# Fitting an antibody to a Burkholderia PAAR protein

Our target was a PAAR repeat-containing protein from Burkholderia, possibly a single domain of it. The site was a patch of strands and neighbouring loops, and our binder was an antibody Fv.

Target sequence: MSSAFIREGDTTSHGGRVLACTSTNIVFGKPLALEGDMVSCPKCGGVYPIVGVRVRSMTFGGRAVATDGDKTACGATLIASQGMATVEPTSGAGGSVGAGKSVVSQTIARACP

Starting antibody: VH: QVQLVQSGAEVKKPGASVKVSCKASGYISLYDYIHWVRQAPGQGLEWMGRIVFFFGFTKYAPRLQDRVTMTRDTSTSTVYMELSSLRSEDTAVYYCARLVFFPSYYLPYEDYWGQGTTVTVSS VL: DVVMTQSPLSLPVTLGQPASISCKSSQSLDSEYYGSFLNWFQQRPGQSPRRLIYKVSNRDSGVPDRFSGSGSGTDFTLKISRVEAEDVGVYYCMQDLPPPYTFGQGTRLEIK

The two are predicted to dock like this:
Amino acid sequence: MSSAFIREGDTTSHGGRVLACTSTNIVFGKPLALEGDMVSCPKCGGVYPIVGVRVRSMTFGGRAVATDGDKTACGATLIASQGMATVEPTSGAGGSVGAGKSVVSQTIARACP
Amino acid sequence: QVQLVQSGAEVKKPGASVKVSCKASGYISLYDYIHWVRQAPGQGLEWMGRIVFFFGFTKYAPRLQDRVTMTRDTSTSTVYMELSSLRSEDTAVYYCARLVFFPSYYLPYEDYWGQGTTVTVSS
Amino acid sequence: DVVMTQSPLSLPVTLGQPASISCKSSQSLDSEYYGSFLNWFQQRPGQSPRRLIYKVSNRDSGVPDRFSGSGSGTDFTLKISRVEAEDVGVYYCMQDLPPPYTFGQGTRLEIK
Repeated sequence: MSSAFIREGDTTSHGGRVLACTSTNIVFGKPLALEGDMVSCPKCGGVYPIVGVRVRSMTFGGRAVATDGDKTACGATLIASQGMATVEPTSGAGGSVGAGKSVVSQTIARACP
Repeated sequence: QVQLVQSGAEVKKPGASVKVSCKASGYISLYDYIHWVRQAPGQGLEWMGRIVFFFGFTKYAPRLQDRVTMTRDTSTSTVYMELSSLRSEDTAVYYCARLVFFPSYYLPYEDYWGQGTTVTVSS
Repeated sequence: DVVMTQSPLSLPVTLGQPASISCKSSQSLDSEYYGSFLNWFQQRPGQSPRRLIYKVSNRDSGVPDRFSGSGSGTDFTLKISRVEAEDVGVYYCMQDLPPPYTFGQGTRLEIK
């Protein structure tokens, strides 16, 4: 089944938040989160990358998109704040969707204070 | 290249506190972790805790958590480790280090160590 | 806390010969997504520690290829294929899976 995209500012099961992302792909006004993007974790007292990505059929710059239920390095579960923008687990035409899709070619700001 | 430069040697009496500084010169990432590791004379290494430089999140070794405090000043690129209620067994060299244990797009593997700060606790 | 036990604690080696250091953890260091969380550090006399190996077998930047790591679960090994004079020092394994992160007691490598 389809999996909802995680975006900058989305929360985790540990009460954390996805920090500013470098992705130029905007979904409903917020950048998509990708594998390796950093997530705050007040429960574990640190910042941890997204590592447990389950859908690898869509990538941008060689990094898989993060979806609802994916994991951070501290074991927190990512929680999507929207259910409309989704990705299917099955591969499209070679998985090169990032090059020409959702292409709002915006440079993403770094993590904010 | 990042260099970590620590404050000078300290001699303290039991019951006092010590505050060691660790200043980063060069680039340091918003997500970098600064760890503190100590080494008593002739002994091995002991992890004390760490702080996420920009965000200030801390994690301490449980054995020390009631006595250790780690802080930072982002305007001077400096991290501090304060250890209170000093005992003779706290005599050690204290190292700060940039270490990466969860590599990512923003945190490539590379370690940098301070030169060490000798703290002597004598009665 | 995870106890890390190294053997031997003292390792005299003839120059040019191989050396091997064992590290055992009190619980598995394997993880679902990252493999095993075992590192090796070197501390030369009078110097700060330096990381040699991360995630069992990956050499850090600038580490000679005569250093290699292997193992999984609770049993890990650091090997030096041909010991050189500059390899003198103390070697520590270290786990970074659950906090507090813990080191082995160290193995002193000396040239005999």

However plausible they look, the structures and binding effects here were predicted, never measured. I'll mark heavy-chain residues H: and light-chain residues L:, numbered sequentially along each chain. Residues without a prefix belong to the target.

At the start, the first two heavy-chain loops, CDR-H1 and CDR-H2, surrounded Val47, while CDR-H3 reached across Met38 and Pro49 to Thr22, Asp37 and Arg63.

## 1. L:P98V

We began in CDR-L3, where L:Pro98 had no steady target contact. With L:P98V, the complex was predicted to form more readily, and this mutant became the current lead.

The valine made no lasting contact either. Elsewhere, H:Phe102 gained Pro113 and L:Tyr33 gained Val51, while H:Phe57 lost Ser40 and Val47. The benefit was probably indirect, perhaps from freeing a backbone that proline had constrained.

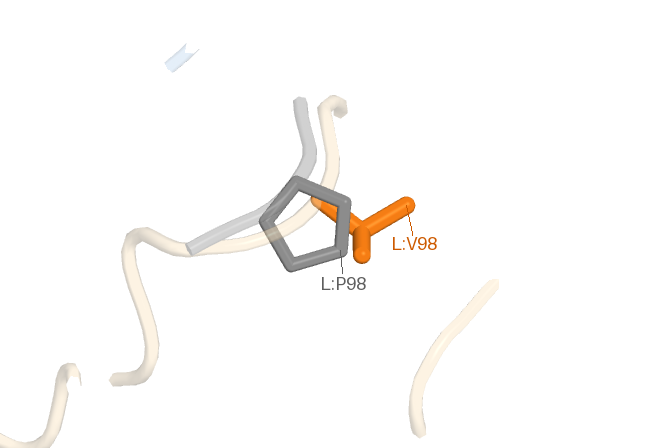
L:P98V, with the old binder laid onto the new pose, the old side chain gray and the new orange; target residues, blue in close-ups, were too distant to draw. Dashes in these pictures mark polar contacts in a single prediction; a bond that most other predictions lack is treated as absent in the text.

## 2. H:Y31E and L:E32V

H:Tyr31 rested against Leu19, Met38 and Val47, whereas L:Glu32, in CDR-L1, had no regular partner. With H:Y31E and L:E32V, the complex was expected to be far less stable.

No reliable pose emerged. A carboxylate on that hydrophobic patch would plausibly be costly, though neither substitution was tested alone.

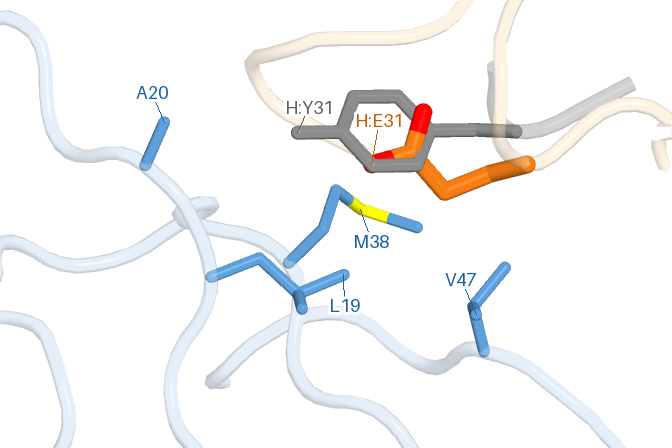
H:Y31E, laid onto the earlier pose beside Leu19, Ala20, Met38 and Val47.

## 3. H:V52K and H:S104V

H:Val52 touched Gly46 and Val47, and H:Ser104 touched Pro49. The predicted outcome of H:V52K with H:S104V was a large loss of binding.

The mutant could not be placed with confidence. Lysine may have been too long and charged for valine's niche, or the new branched valine may have crowded Pro49.

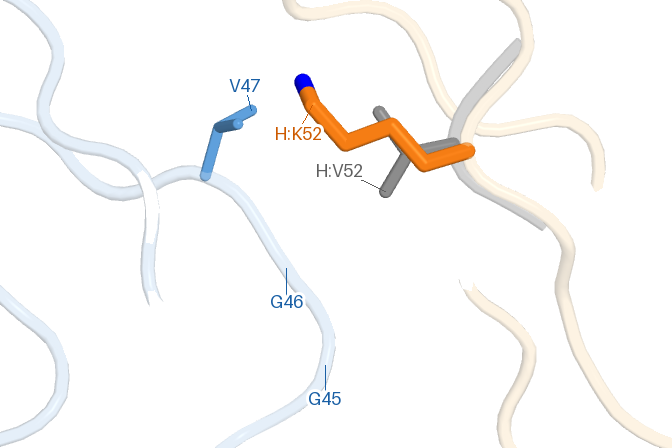
H:V52K, overlaid on the earlier pose near Gly45, Gly46 and Val47.

## 4. H:R50K and H:S104L

Next, H:R50K replaced an arginine hydrogen-bonded to the Gly45 backbone, and H:S104L replaced the serine against Pro49. When binding was computed, the pair hurt it badly.

The pose was uncertain, so I can only suggest that lysine lacked arginine's reach and bonding geometry, or that leucine needed too much room.

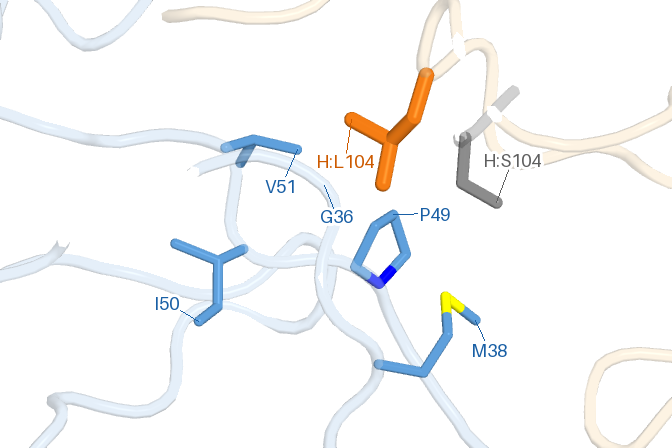
H:S104L, set on the earlier pose among Gly36, Met38, Pro49 and Val51.

## 5. H:F57L

H:Phe57 lay over Gly45 and Gly46. The sequence containing H:F57L was predicted to bind about as tightly, and the current lead stayed.

Leucine covered both glycines. H:Tyr33 also reached Gly46, L:Pro99 reached Cys112, and H:Arg50 bonded to the Pro113 backbone. Apparently this flat stretch did not require an aromatic ring.

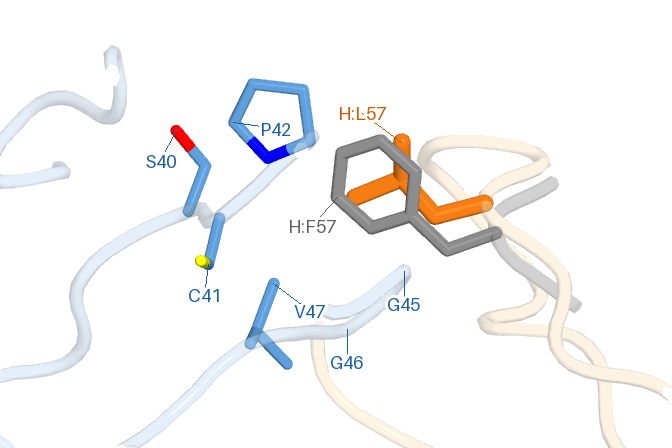
H:F57L beside Ser40, Pro42, Gly45, Gly46 and Val47.

## 6. H:R50L and H:K59V

In CDR-H2, H:Arg50 held the Gly45 backbone, while H:Lys59 only grazed Cys44, Cys112 and Pro113. After H:R50L and H:K59V, the complex was predicted to form much less readily.

There was no trustworthy pose to inspect. Leucine's side chain cannot donate a hydrogen bond, which may have mattered, but two positive charges disappeared together.

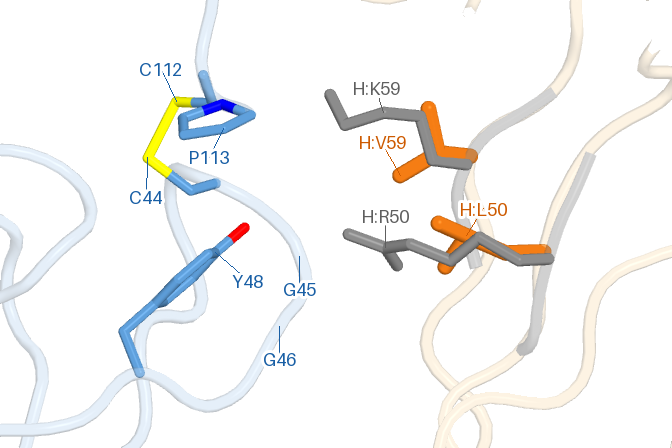
H:R50L and H:K59V, laid onto the earlier pose near Cys44, Gly45, Tyr48, Cys112 and Pro113.

## 7. H:F57R and H:S104H

We returned to H:Phe57, over the two glycines, and H:Ser104, against Pro49. Given H:F57R and H:S104H, the modelled complex was far less stable.

Its geometry remained unresolved. Every enlargement of H:Ser104 had now accompanied a large loss, suggesting limited space, although a second substitution was always present.

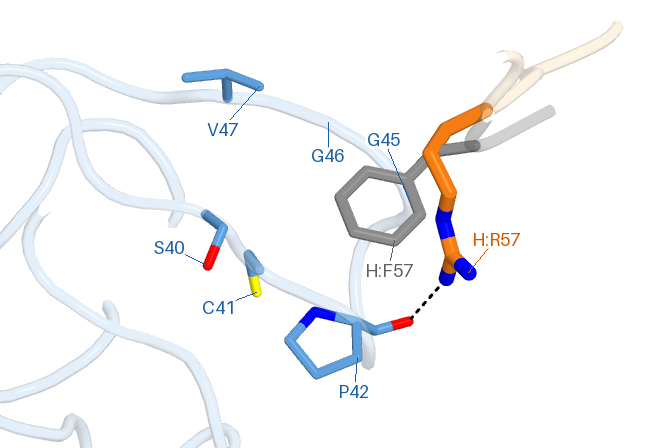
H:F57R with Ser40, Pro42, Gly45, Gly46 and Val47.

## 8. H:F57L and H:Y105E

Here H:F57L, at the glycine contact, came with H:Y105E, replacing a tyrosine that leaned on Arg63. The computed outcome was a loss of binding.

Leucine kept the glycines and added Ser40 and Pro42. Glutamate found no steady partner, and neighbouring H:Tyr106 lost its hydrogen bonds to Thr22 and Asp37. Since H:F57L alone had been neutral, H:Y105E was the likely cause. You might have expected a salt bridge, but Arg63 seemed better served by a ring.

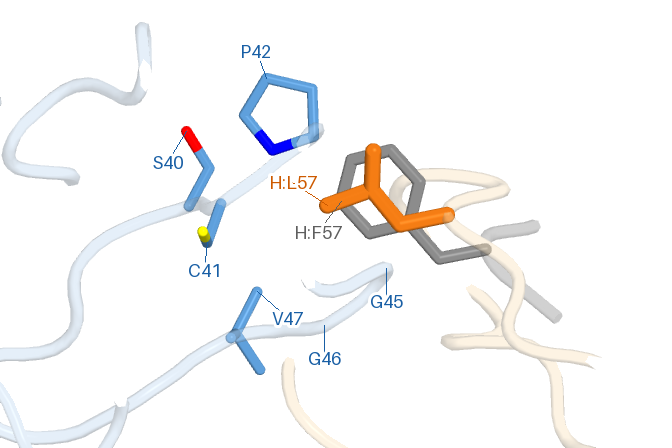
H:F57L in this double mutant, near Ser40, Pro42, Gly45 and Gly46.

## 9. H:L30P and H:F55Y

H:Leu30, in CDR-H1, had no consistent contact, while H:Phe55, in CDR-H2, touched Leu19 and Val47. Binding was modelled for H:L30P with H:F55Y, and the pair helped. Both joined L:P98V in the current lead.

Proline stayed off the target, and tyrosine kept phenylalanine's partners. H:Tyr33 gained Gly46, H:Phe57 regained Ser40, and H:Arg50 bonded to the Pro113 backbone. The loops may have settled more favorably, but similar gains had not helped mutant 5, and neither substitution could be credited alone.

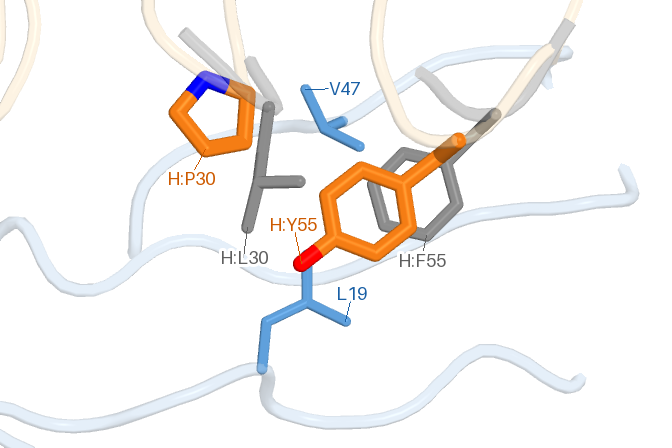
H:F55Y and H:L30P with Leu19 and Val47.

## 10. H:Y33F

H:Tyr33 sat against Gly46 and Val47 and hydrogen-bonded to the Val47 backbone. The sequence containing H:Y33F was predicted to bind more loosely.

Phenylalanine still touched Val47, but the bond and the Gly46 contact were gone. Only a hydroxyl had been removed, so that group very likely helped anchor the loop to the strand.

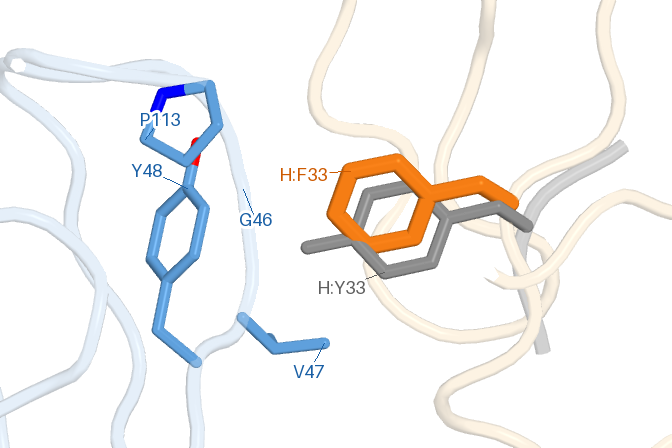
H:Y33F beside Gly46, Val47, Tyr48 and Pro113.

## 11. H:Y55R

The newly acquired H:Tyr55 covered Leu19 and Val47. With H:Y55R, the complex was expected to form about as readily, so tyrosine stayed.

Arginine made no persistent contact, and the pose shifted. H:Phe54 took over Leu19 and Val47 and H:Lys59 met Cys112, while H:Val52 lost Gly46 and Val47. The neighbouring ring may have compensated.

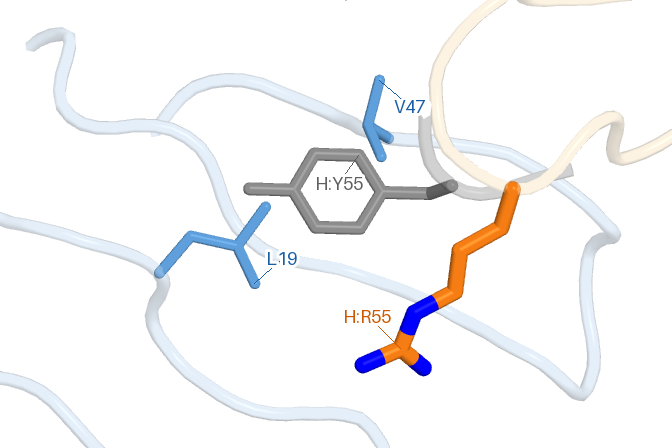
H:Y55R near Leu19 and Val47.

## 12. L:S31Y and L:Y101R

On the light chain, L:Ser31 had no steady partner, and L:Tyr101, in CDR-L3, rested on Pro113. Once the binder acquired L:S31Y and L:Y101R, the predicted complex was much less stable.

The new tyrosine merely brushed Ala111, the arginine scarcely reached Pro113, and L:Tyr33 lost Val51. Giving up a ring against proline was one plausible cost, and added bulk in CDR-L1 another.

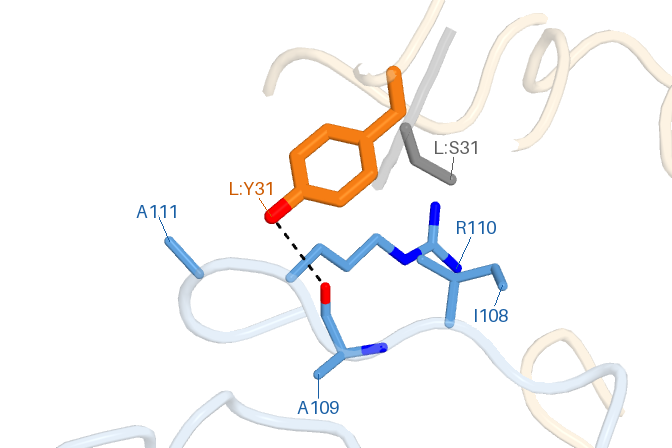
L:S31Y, with the old binder laid onto the new pose, near Ile108, Ala109, Arg110 and Ala111.

## 13. H:Y31M and H:Y105D

H:Tyr31 covered Leu19, Met38 and Val47, and H:Tyr105 met Arg63. The predicted outcome of H:Y31M with H:Y105D was a steep loss of binding.

Methionine retained all three partners, whereas aspartate let go of Arg63. That echoed mutant 8 and pointed toward the acid, although methionine may also have contributed.

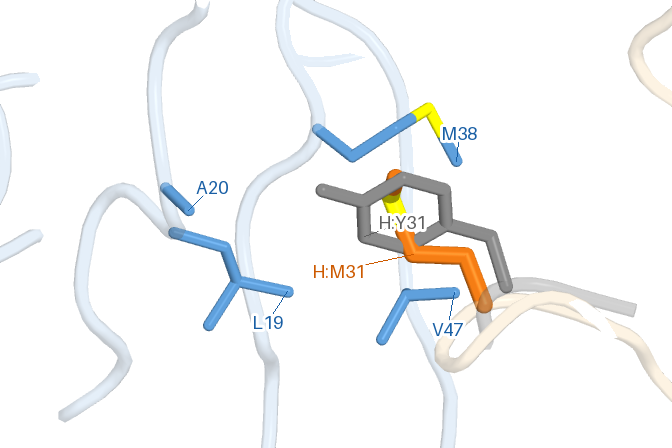
H:Y31M among Leu19, Ala20, Met38 and Val47.

## 14. H:R50S and L:Y34E

By now H:Arg50 hydrogen-bonded to Tyr48 and the backbones of Gly45 and Pro113, while L:Tyr34 touched Val51. Binding was computed for H:R50S with L:Y34E, which hurt it severely.

Neither new residue held the target. The pose shifted toward Arg110, and H:Phe102 lost Pro49 and Ala73. Serine was probably too short for arginine's bonds, and glutamate poorly suited to hydrophobic Val51.

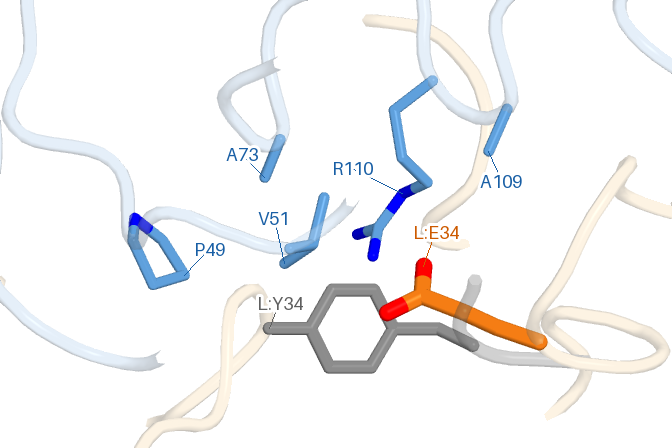
L:Y34E with Pro49, Val51, Ala73 and Arg110.

## 15. L:D30E

L:Asp30, in CDR-L1, made no sustained contact. The sequence containing L:D30E bound with essentially unchanged predicted tightness, and was not carried forward.

Glutamate likewise found no partner. Keeping the charge at a peripheral position presumably disturbed little.

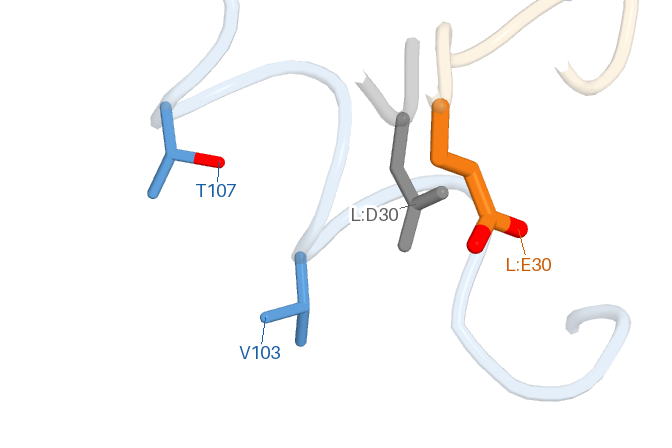
L:D30E with Val103 and Thr107.

## 16. H:Y33D

H:Y33D replaced the tyrosine that touched Gly46 and bonded to the Val47 backbone. With this substitution, the complex was predicted to form far less readily.

Aspartate made no steady contact, H:Arg50 lost its Pro113 bond, and H:Val52 lost Gly46. A new bond from H:Tyr106 to the Thr22 backbone evidently could not compensate. Set beside the milder H:Y33F, this suggested that both ring and hydroxyl mattered.

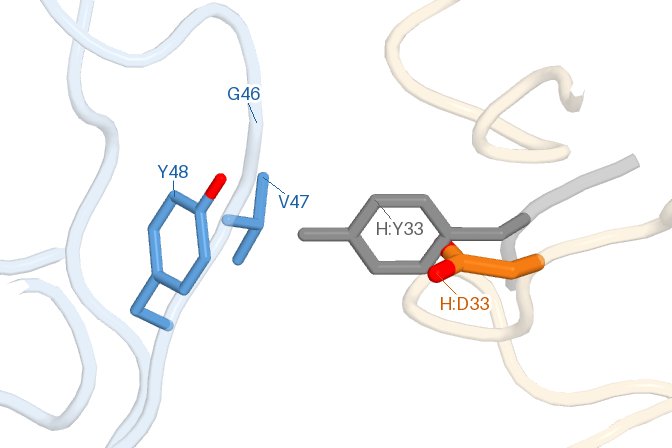
H:Y33D beside Gly46, Val47 and Tyr48.

## What this target wants

The best design was mutant 9, carrying L:P98V, H:L30P and H:F55Y. It was predicted to bind far better than the start, with moderate confidence in its interface.

Final antibody: VH: QVQLVQSGAEVKKPGASVKVSCKASGYISPYDYIHWVRQAPGQGLEWMGRIVFFYGFTKYAPRLQDRVTMTRDTSTSTVYMELSSLRSEDTAVYYCARLVFFPSYYLPYEDYWGQGTTVTVSS VL: DVVMTQSPLSLPVTLGQPASISCKSSQSLDSEYYGSFLNWFQQRPGQSPRRLIYKVSNRDSGVPDRFSGSGSGTDFTLKISRVEAEDVGVYYCMQDLVPPYTFGQGTRLEIK

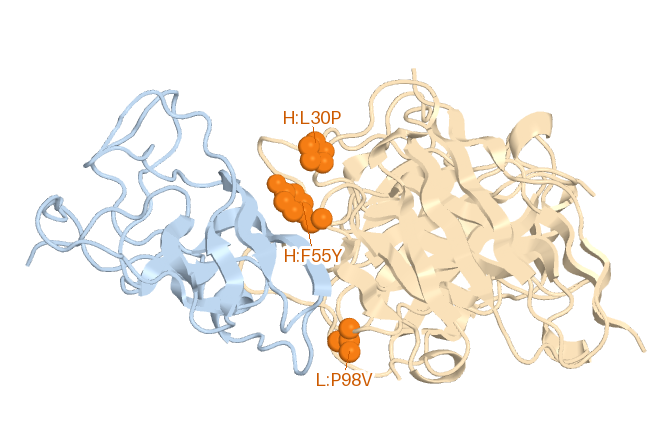
The final complex, with the target pale blue, the binder pale orange and side chains that differ from the start as orange spheres.

So what should you take home? The predictions favored a largely hydrophobic collar around Val47, built from H:Tyr31, H:Tyr33, H:Val52, H:Tyr55 and H:Phe57. The clearest requirement was H:Tyr33, with its backbone hydrogen bond. Leucine was tolerated in place of H:Phe57, and arginine in place of H:Tyr55.

Less directly, paired substitutions supported keeping H:Arg50 as a long hydrogen-bond donor, H:Ser104 small, and the rings of H:Tyr105, L:Tyr34 and L:Tyr101 against Arg63, Val51 and Pro113 respectively. H:Phe102 and H:Tyr106 made broad contacts but were never varied.

The predictions disfavored mutants that traded contacting tyrosines for charged residues, replaced H:Arg50 or enlarged H:Ser104. They favored preserving the contact chemistry while adjusting the loops around it.